The target is an ABM domain-containing protein from unclassified Acidobacteriota.

Target sequence, whose residues carry no prefix below: MAATVHVIARWTARSGKEEELKAVLTALVAPSRREIGCYQYDLLLNPADPRDFCFVERWDGEAALQQHAATPHVKAAREQAQPLAEGPADVRTYHIL

Starting antibody Fv, with heavy (H:) and light (L:) chains each numbered sequentially: VH: EVQLVESGGGLVQPGGSLRLSCAASEFTVKYHTMSWVRQAPGKGLEWVSVITSRGHTRYADSVKGRFTISRDSSKNTLYLQMNSLRAEDTAVYYCARLKNLTALDYWGQGTLVTVSS VL: DIQMTQPPSPLFASVGDRVTITCRASQSISTFLAWYQQKPGKAPKLLIYKAEKLQSGVPSRFSGSGSETEFTLTISSLQPDDFATYYCQQTYIVPWTFGQGTKVEIK

Every structure and binding outcome here is a computed prediction, not a measurement.

What happens with H:Tyr31Asp? In the starting design, our current lead, this CDR-H1 tyrosine rests against Met1 of the target.

Prediction: The modelled interaction is about as strong as before, and the lead stays. The shorter aspartate only grazes Met1, which suggests that the ring's contact with the tip of the target chain adds little.

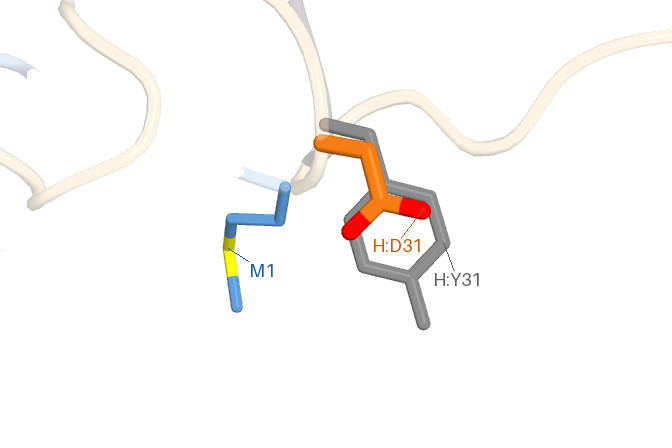
H:Tyr31Asp beside Met1, with the old side chain in gray, the new one in orange and the target in blue. Throughout, dashed lines are the polar contacts of just the one model drawn; the text goes by what most predictions agree on, which may be fewer bonds.

How does L:Ser30Arg fare? The small CDR-L1 serine sits against Pro72, in a target helix.

Prediction: This design is predicted to bind worse. Yet the arginine hydrogen-bonds to the Ala70 backbone and lies along Ala70, Thr71, Pro72 and Lys75, while H:Arg54 gains a salt bridge to Asp60. Placing a long, positive side chain beside Lys75 may cost more than these contacts return.

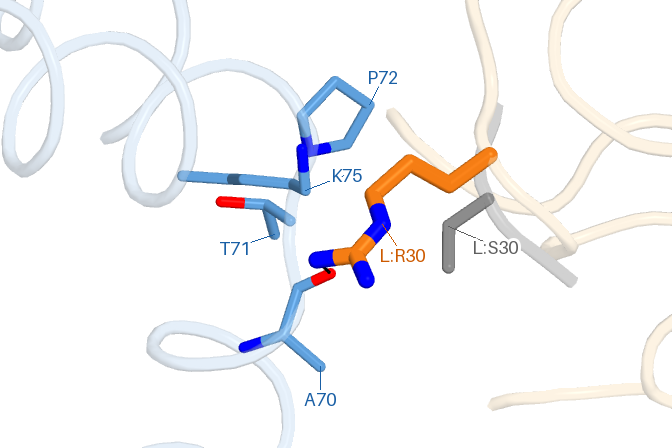
L:Ser30Arg with Ala70, Thr71, Pro72 and Lys75.

What does H:Arg54Val do? This CDR-H2 arginine hydrogen-bonds to Thr4 and the backbone of Ala2, and leans on Tyr39.

Prediction: Expected binding holds about level, so the lead is unchanged. Valine keeps only the Tyr39 contact, and H:Leu101 now touches Ile36. The arginine's hydrogen bonds may barely repay the cost of pinning down such a flexible side chain.

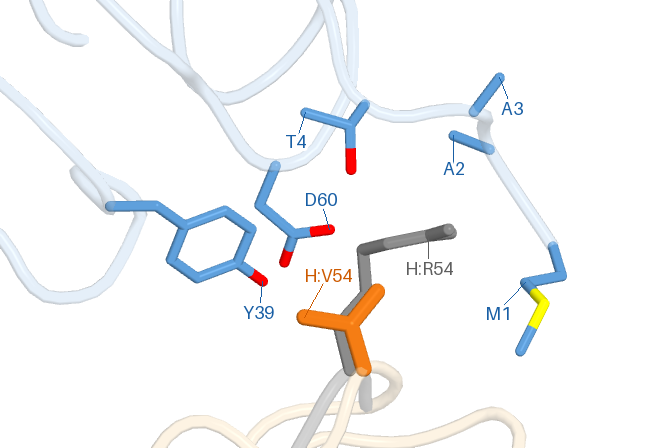
H:Arg54Val with Met1 through Thr4, Tyr39 and Asp60.

What comes of L:Ile93Glu? The isoleucine, in CDR-L3, lies against the target's positively charged Arg34.

Prediction: The modelled interaction gets much weaker. Glutamate stays against Arg34 and forms a salt bridge with it, but Arg34 loses its salt bridge to L:Asp1 and a hydrogen bond to the L:Val94 backbone. The new charge probably draws the arginine away from partners that already suit it.

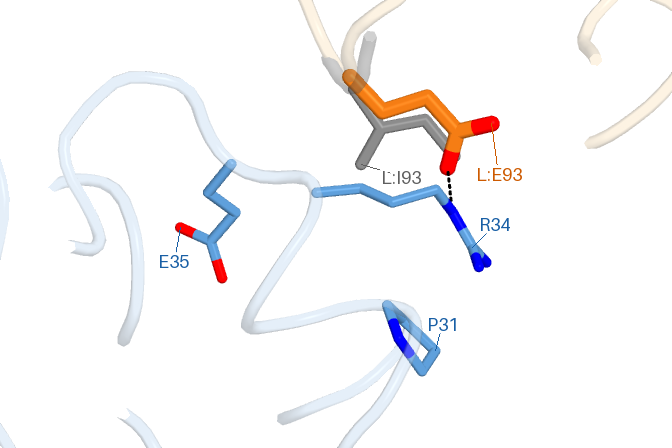
L:Ile93Glu with Pro31, Arg34 and Glu35.

And H:Thr102Ser? This CDR-H3 threonine only brushes Gln67.

Prediction: The mutation is expected to make little difference and is not kept. Serine, smaller by a methyl group, has no lasting contact with the target, but there was apparently little to lose.

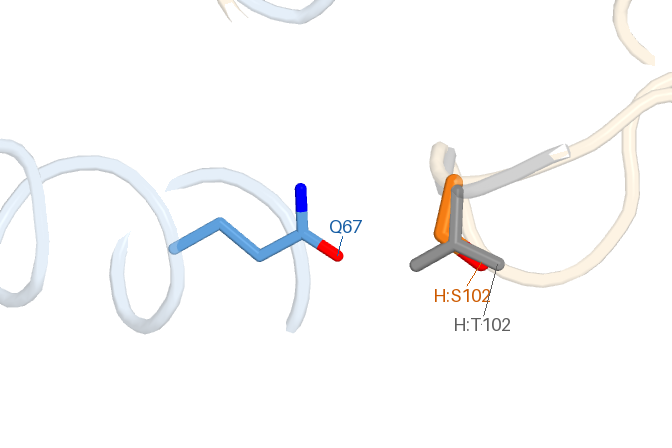
H:Thr102Ser near Gln67.

How do H:Arg58Ser and L:Ile29Val work together? The CDR-H2 arginine hydrogen-bonds to the backbone of Arg33, Glu35 and Cys38, while the CDR-L1 isoleucine just reaches Pro72.

Prediction: The pair is predicted to weaken binding. Valine still skims Pro72, but serine loses steady contact with the target. Arginine has the reach and the hydrogen-bond donors to gather backbone carbonyls from around a loop, so its removal is the likelier cause, though neither mutation is tested alone.

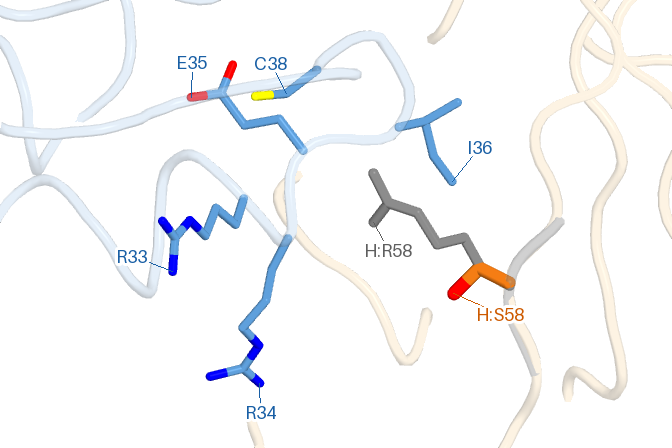
H:Arg58Ser with Arg33, Arg34, Glu35, Ile36 and Cys38.

What is the effect of L:Tyr92His? This CDR-L3 tyrosine spreads across Thr71, Pro72 and His73, and hydrogen-bonds to His73.

Prediction: The design is inferior by the score. Histidine holds on to Thr71 alone. Although it is aromatic and polar too, it seems too short to cover the start of this helix and reach His73.

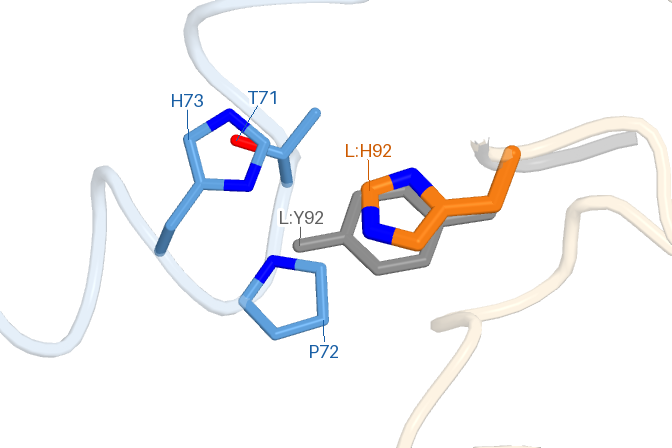
L:Tyr92His with Thr71, Pro72 and His73.

What about H:Asn100Lys with L:Tyr92Asp? The CDR-H3 asparagine makes glancing contact with Gln67, and the tyrosine again starts out on Thr71, Pro72 and His73.

Prediction: These mutations are expected to hurt badly. Lysine remains at the fringe of Gln67, aspartate touches only Pro72, and L:Ser30 picks up a hydrogen bond to the Ala70 backbone. Losing the tyrosine's ring and its bond to His73 is a plausible cause, though the lysine may share the blame.

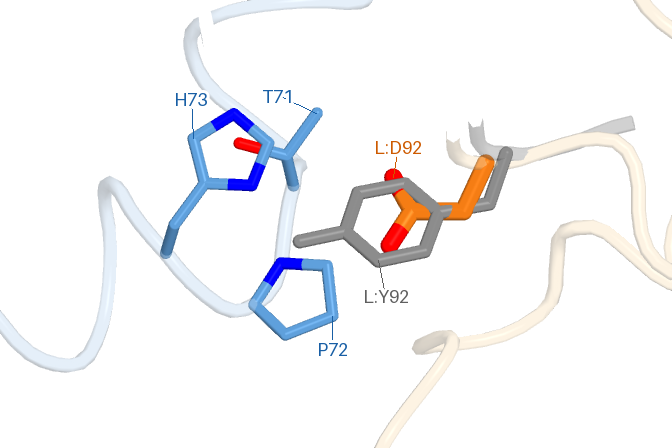
L:Tyr92Asp with Thr71, Pro72 and His73.

Where does H:Thr52Tyr lead? The CDR-H2 threonine both nestles against Tyr39 and hydrogen-bonds to it.

Prediction: Modelled binding gets weaker. The new ring contacts Ile36 and Tyr39 and hydrogen-bonds to the Ile36 backbone, and H:Leu101 also meets Ile36. The bond to Tyr39 is gone, however, suggesting that a hydroxyl on a short side chain fits this spot better than one at the end of a ring.

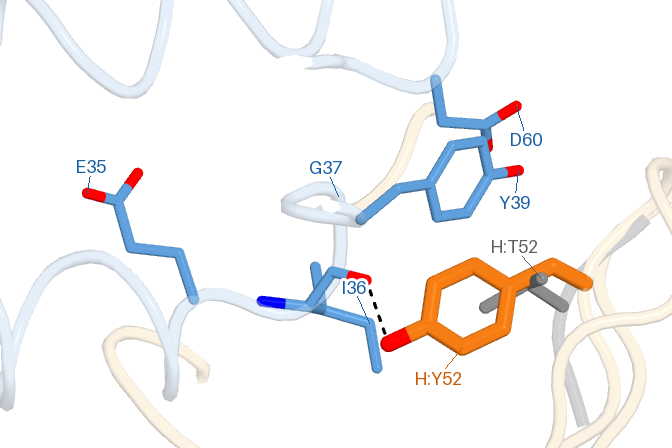
H:Thr52Tyr with Glu35, Ile36, Gly37, Tyr39 and Asp60.

What follows from H:Val50Asp plus H:Arg54Phe? Both sit in CDR-H2, the valine against Ile36 and the arginine among Ala2, Thr4 and Tyr39.

Prediction: This design is predicted to bind far worse. Phenylalanine contacts Ala3, Tyr39 and Asp60 without hydrogen bonds, while aspartate presses on Ile36, now also touched by H:Leu101. Since valine at H:54 lost the same bonds harmlessly, suspicion falls on the charge placed against hydrophobic Ile36, although the bulky phenylalanine could contribute.

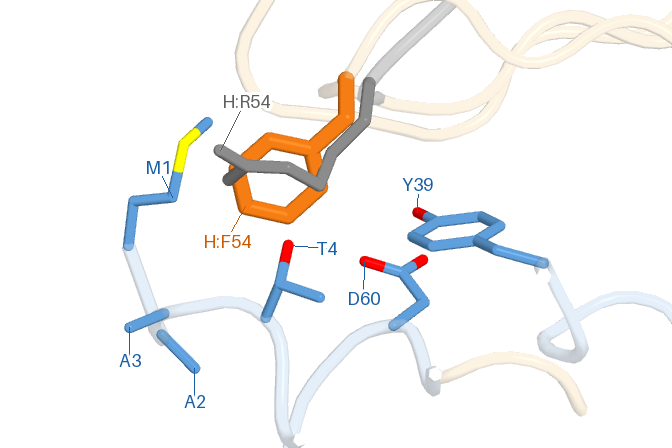
H:Arg54Phe with Met1 through Thr4, Tyr39 and Asp60.

How does H:Arg54His play out? Once more the arginine begins against Tyr39, hydrogen-bonded to Thr4 and the Ala2 backbone.

Prediction: The mutation is predicted to strengthen binding, and this design becomes the current lead. Histidine fits among Met1, Thr4, Tyr39 and Asp60. It gives up the hydrogen bond to Thr4, keeps the one to Ala2 and adds bonds to Tyr39 and Asp60. A compact ring that can donate and accept hydrogen bonds probably suits this polar site in a way that valine and phenylalanine cannot.

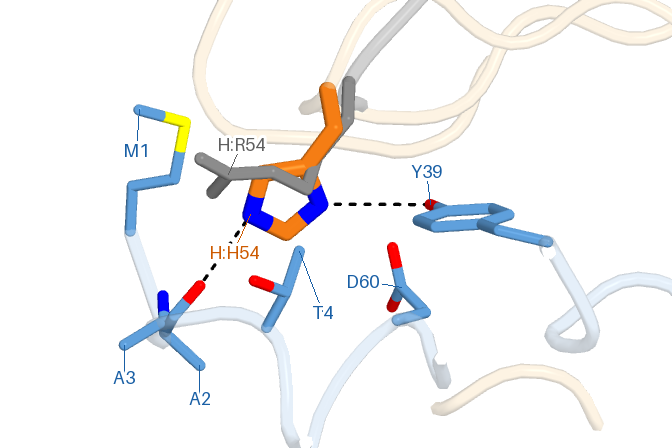
H:Arg54His with Met1 through Thr4, Tyr39 and Asp60.

What do H:Lys30His and H:Leu101Asp do to the current lead? The CDR-H1 lysine hardly meets Met1, and the CDR-H3 leucine rests on Ala64.

Prediction: The pair is expected to hurt, so H:Arg54His alone carries forward. Histidine stays marginal at Met1. Aspartate makes a backbone hydrogen bond to Gln67, but it leaves Ala64 and brings its negative charge close to Asp60. That repulsion is the more likely problem, although the two mutations are not separated.

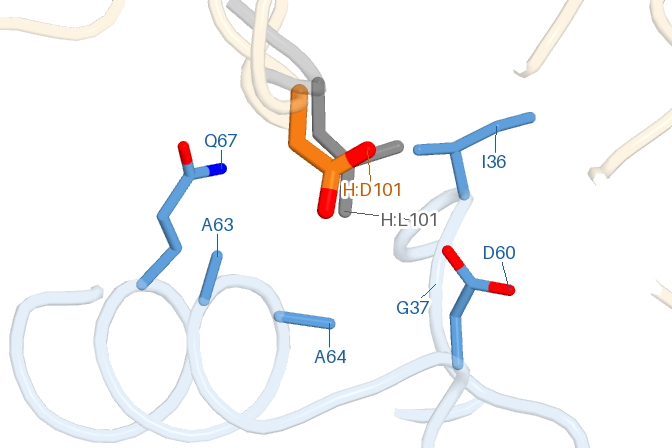
H:Leu101Asp with Ile36, Gly37, Asp60, Ala63, Ala64 and Gln67.

What happens when L:Ser30Glu joins L:Pro95Gln? The serine abuts Pro72, and the CDR-L3 proline lightly touches Arg34.

Prediction: The modelled interaction weakens sharply. Neither new residue keeps steady contact with the target. The disturbance reaches the heavy chain, where H:Thr52 stops packing against Tyr39 and H:His54 against Thr4 and Asp60. Proline restricts the backbone, so removing it may loosen CDR-L3 and shift the pose, but glutamate could also be responsible.

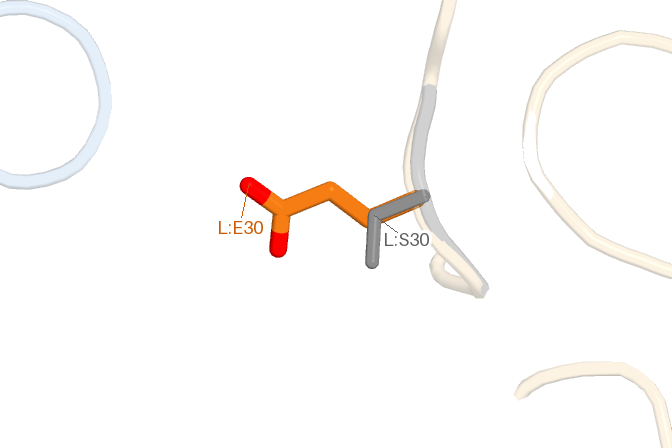
L:Ser30Glu, with the old binder overlaid on the new pose and no target residue near enough to draw.

How about L:Ser28Phe with L:Tyr92Thr? This CDR-L1 serine also borders Pro72, which the tyrosine covers along with Thr71 and His73.

Prediction: The combination is inferior by the score. Phenylalanine keeps the Pro72 contact, while threonine merely skims Glu35, Thr71, Pro72 and His73, with no hydrogen bond. Whatever the ring at L:28 contributes, it does not appear to replace the one at L:92.

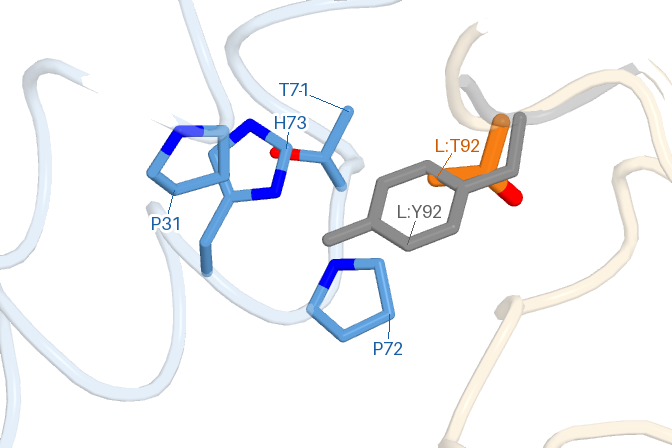
L:Tyr92Thr with Pro31, Thr71, Pro72 and His73.

What does L:Tyr92Trp bring? Here a larger aromatic takes over from the tyrosine that lies on Thr71 and Pro72 and bonds to His73.

Prediction: Binding is predicted to be much weaker. Tryptophan still covers Thr71, Pro72 and His73, but the hydrogen bond disappears. Covering the patch seems insufficient, and the tyrosine's exact shape and hydroxyl probably matter.

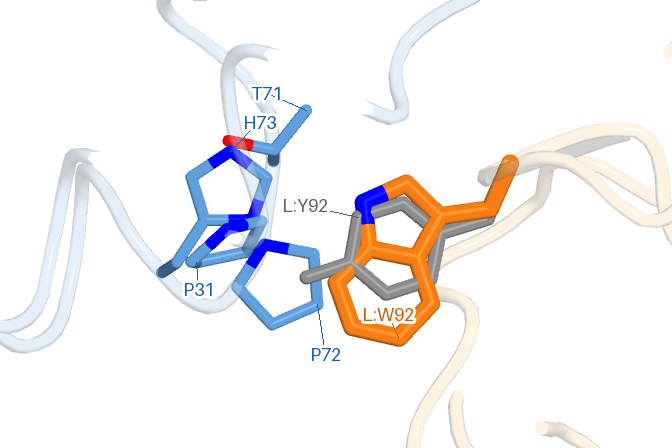
L:Tyr92Trp with Pro31, Thr71, Pro72 and His73.

What results from L:Ser30Gly and L:Trp96Leu? The serine sits against Pro72, and the CDR-L3 tryptophan against Ile36.

Prediction: This design is predicted to bind better and becomes the current lead, adding both mutations to H:Arg54His. Glycine barely reaches Pro72, leucine maintains the contact with Ile36, and L:Phe32 comes away from Ala70. The contacts do not explain the gain. Smaller residues may let the light chain settle more comfortably, but neither mutation can be credited alone.

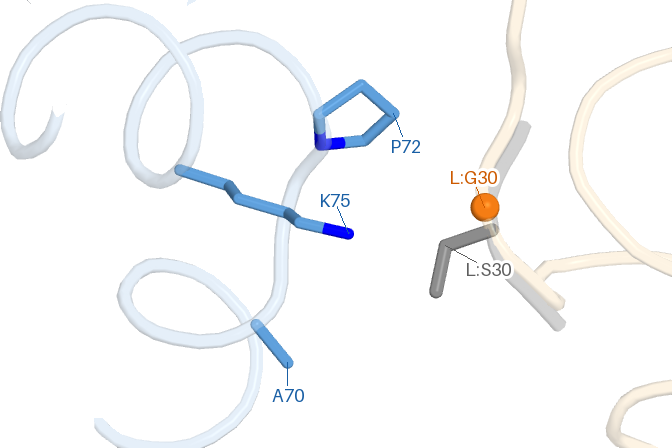
L:Ser30Gly with Ala70, Pro72 and Lys75.

What does L:Tyr92Phe change? It removes just the hydroxyl from the tyrosine that spans Thr71, Pro72 and His73 and hydrogen-bonds to the last of them.

Prediction: The mutation is expected to hurt greatly, and the lead keeps its tyrosine. Phenylalanine leaves Pro72 and His73 to lie against Glu35, Gln67 and Thr71, with a backbone hydrogen bond to Ile36. Elsewhere, L:Ile93 meets Glu35, H:Leu101 trades Ala64 for Ile36 and Asp60, and H:His54 lets go of Thr4 and its bond to Ala2. Such widespread movement suggests that the hydroxyl helps hold the whole pose in register.

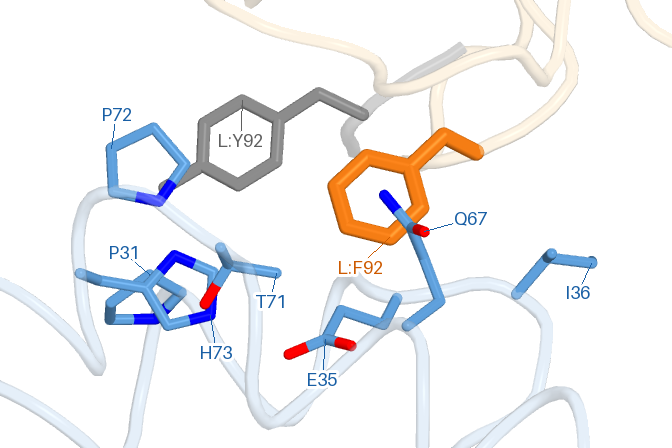
L:Tyr92Phe with Pro31, Glu35, Ile36, Gln67, Thr71, Pro72 and His73.

How do H:Tyr31Asn and L:Val94Ala compare with the current lead? The tyrosine rests on Met1, while the CDR-L3 valine touches Arg34 and Ile36 and hydrogen-bonds to Arg34 through its backbone.

Prediction: The two designs are about equal by the score, and the lead stands. Asparagine only grazes Met1. Alanine loses the side-chain packing but retains the backbone bonds, while H:Arg58 moves against Arg34 and Ile36 and L:Phe32 regains Ala70. The backbone seems to be what counts at L:94, with a neighbour perhaps making up for the smaller side chain.

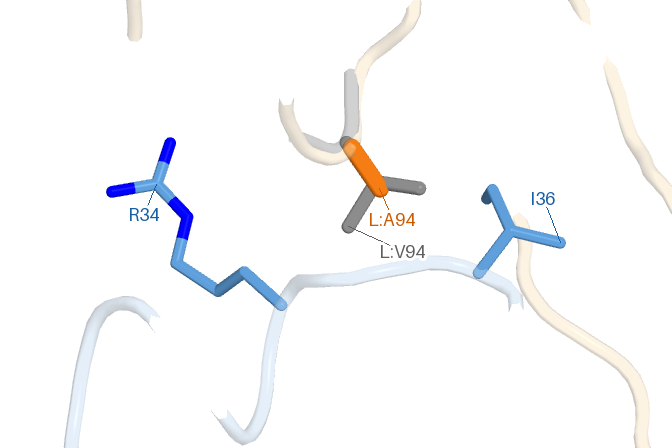
L:Val94Ala with Arg34 and Ile36.

The best design overall carries H:Arg54His, L:Ser30Gly and L:Trp96Leu. It is predicted to bind far better than the starting antibody, and its interface is modelled with confidence.

Final sequence: VH: EVQLVESGGGLVQPGGSLRLSCAASEFTVKYHTMSWVRQAPGKGLEWVSVITSHGHTRYADSVKGRFTISRDSSKNTLYLQMNSLRAEDTAVYYCARLKNLTALDYWGQGTLVTVSS VL: DIQMTQPPSPLFASVGDRVTITCRASQSIGTFLAWYQQKPGKAPKLLIYKAEKLQSGVPSRFSGSGSETEFTLTISSLQPDDFATYYCQQTYIVPLTFGQGTKVEIK

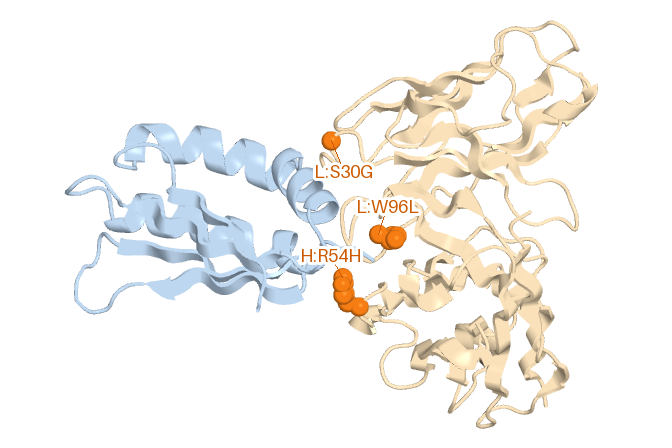
The final complex, with the target in pale blue, the binder in pale orange and side chains that differ from the start as orange spheres.

So what does this target want from a binder? At Thr71, Pro72 and His73, the predictions favor tyrosine at L:92. Every replacement loses the hydrogen bond to His73, and every design carrying one is predicted to bind worse. Nearby at L:30, they lean toward glycine or serine over long, charged side chains.

Around Tyr39 and Asp60, they favor compact polar residues, with threonine at H:52 and histidine at H:54. From Arg33 to Cys38, the preferred designs grip the target backbone with H:Arg58 and hold Arg34 between L:Asp1 and the backbone of L:94, with isoleucine at L:93 and proline at L:95. They give Ile36 hydrophobic company in H:Val50 and L:Leu96, and Ala64 the same in H:Leu101, though the evidence for several of these comes from paired mutations. H:31, H:102 and the side chain of L:94 look tolerant of the changes tried.

The predictions disfavor acidic residues against Ile36 or near Asp60, a bulky ring at H:52, and a new salt bridge that displaces the existing partners of Arg34.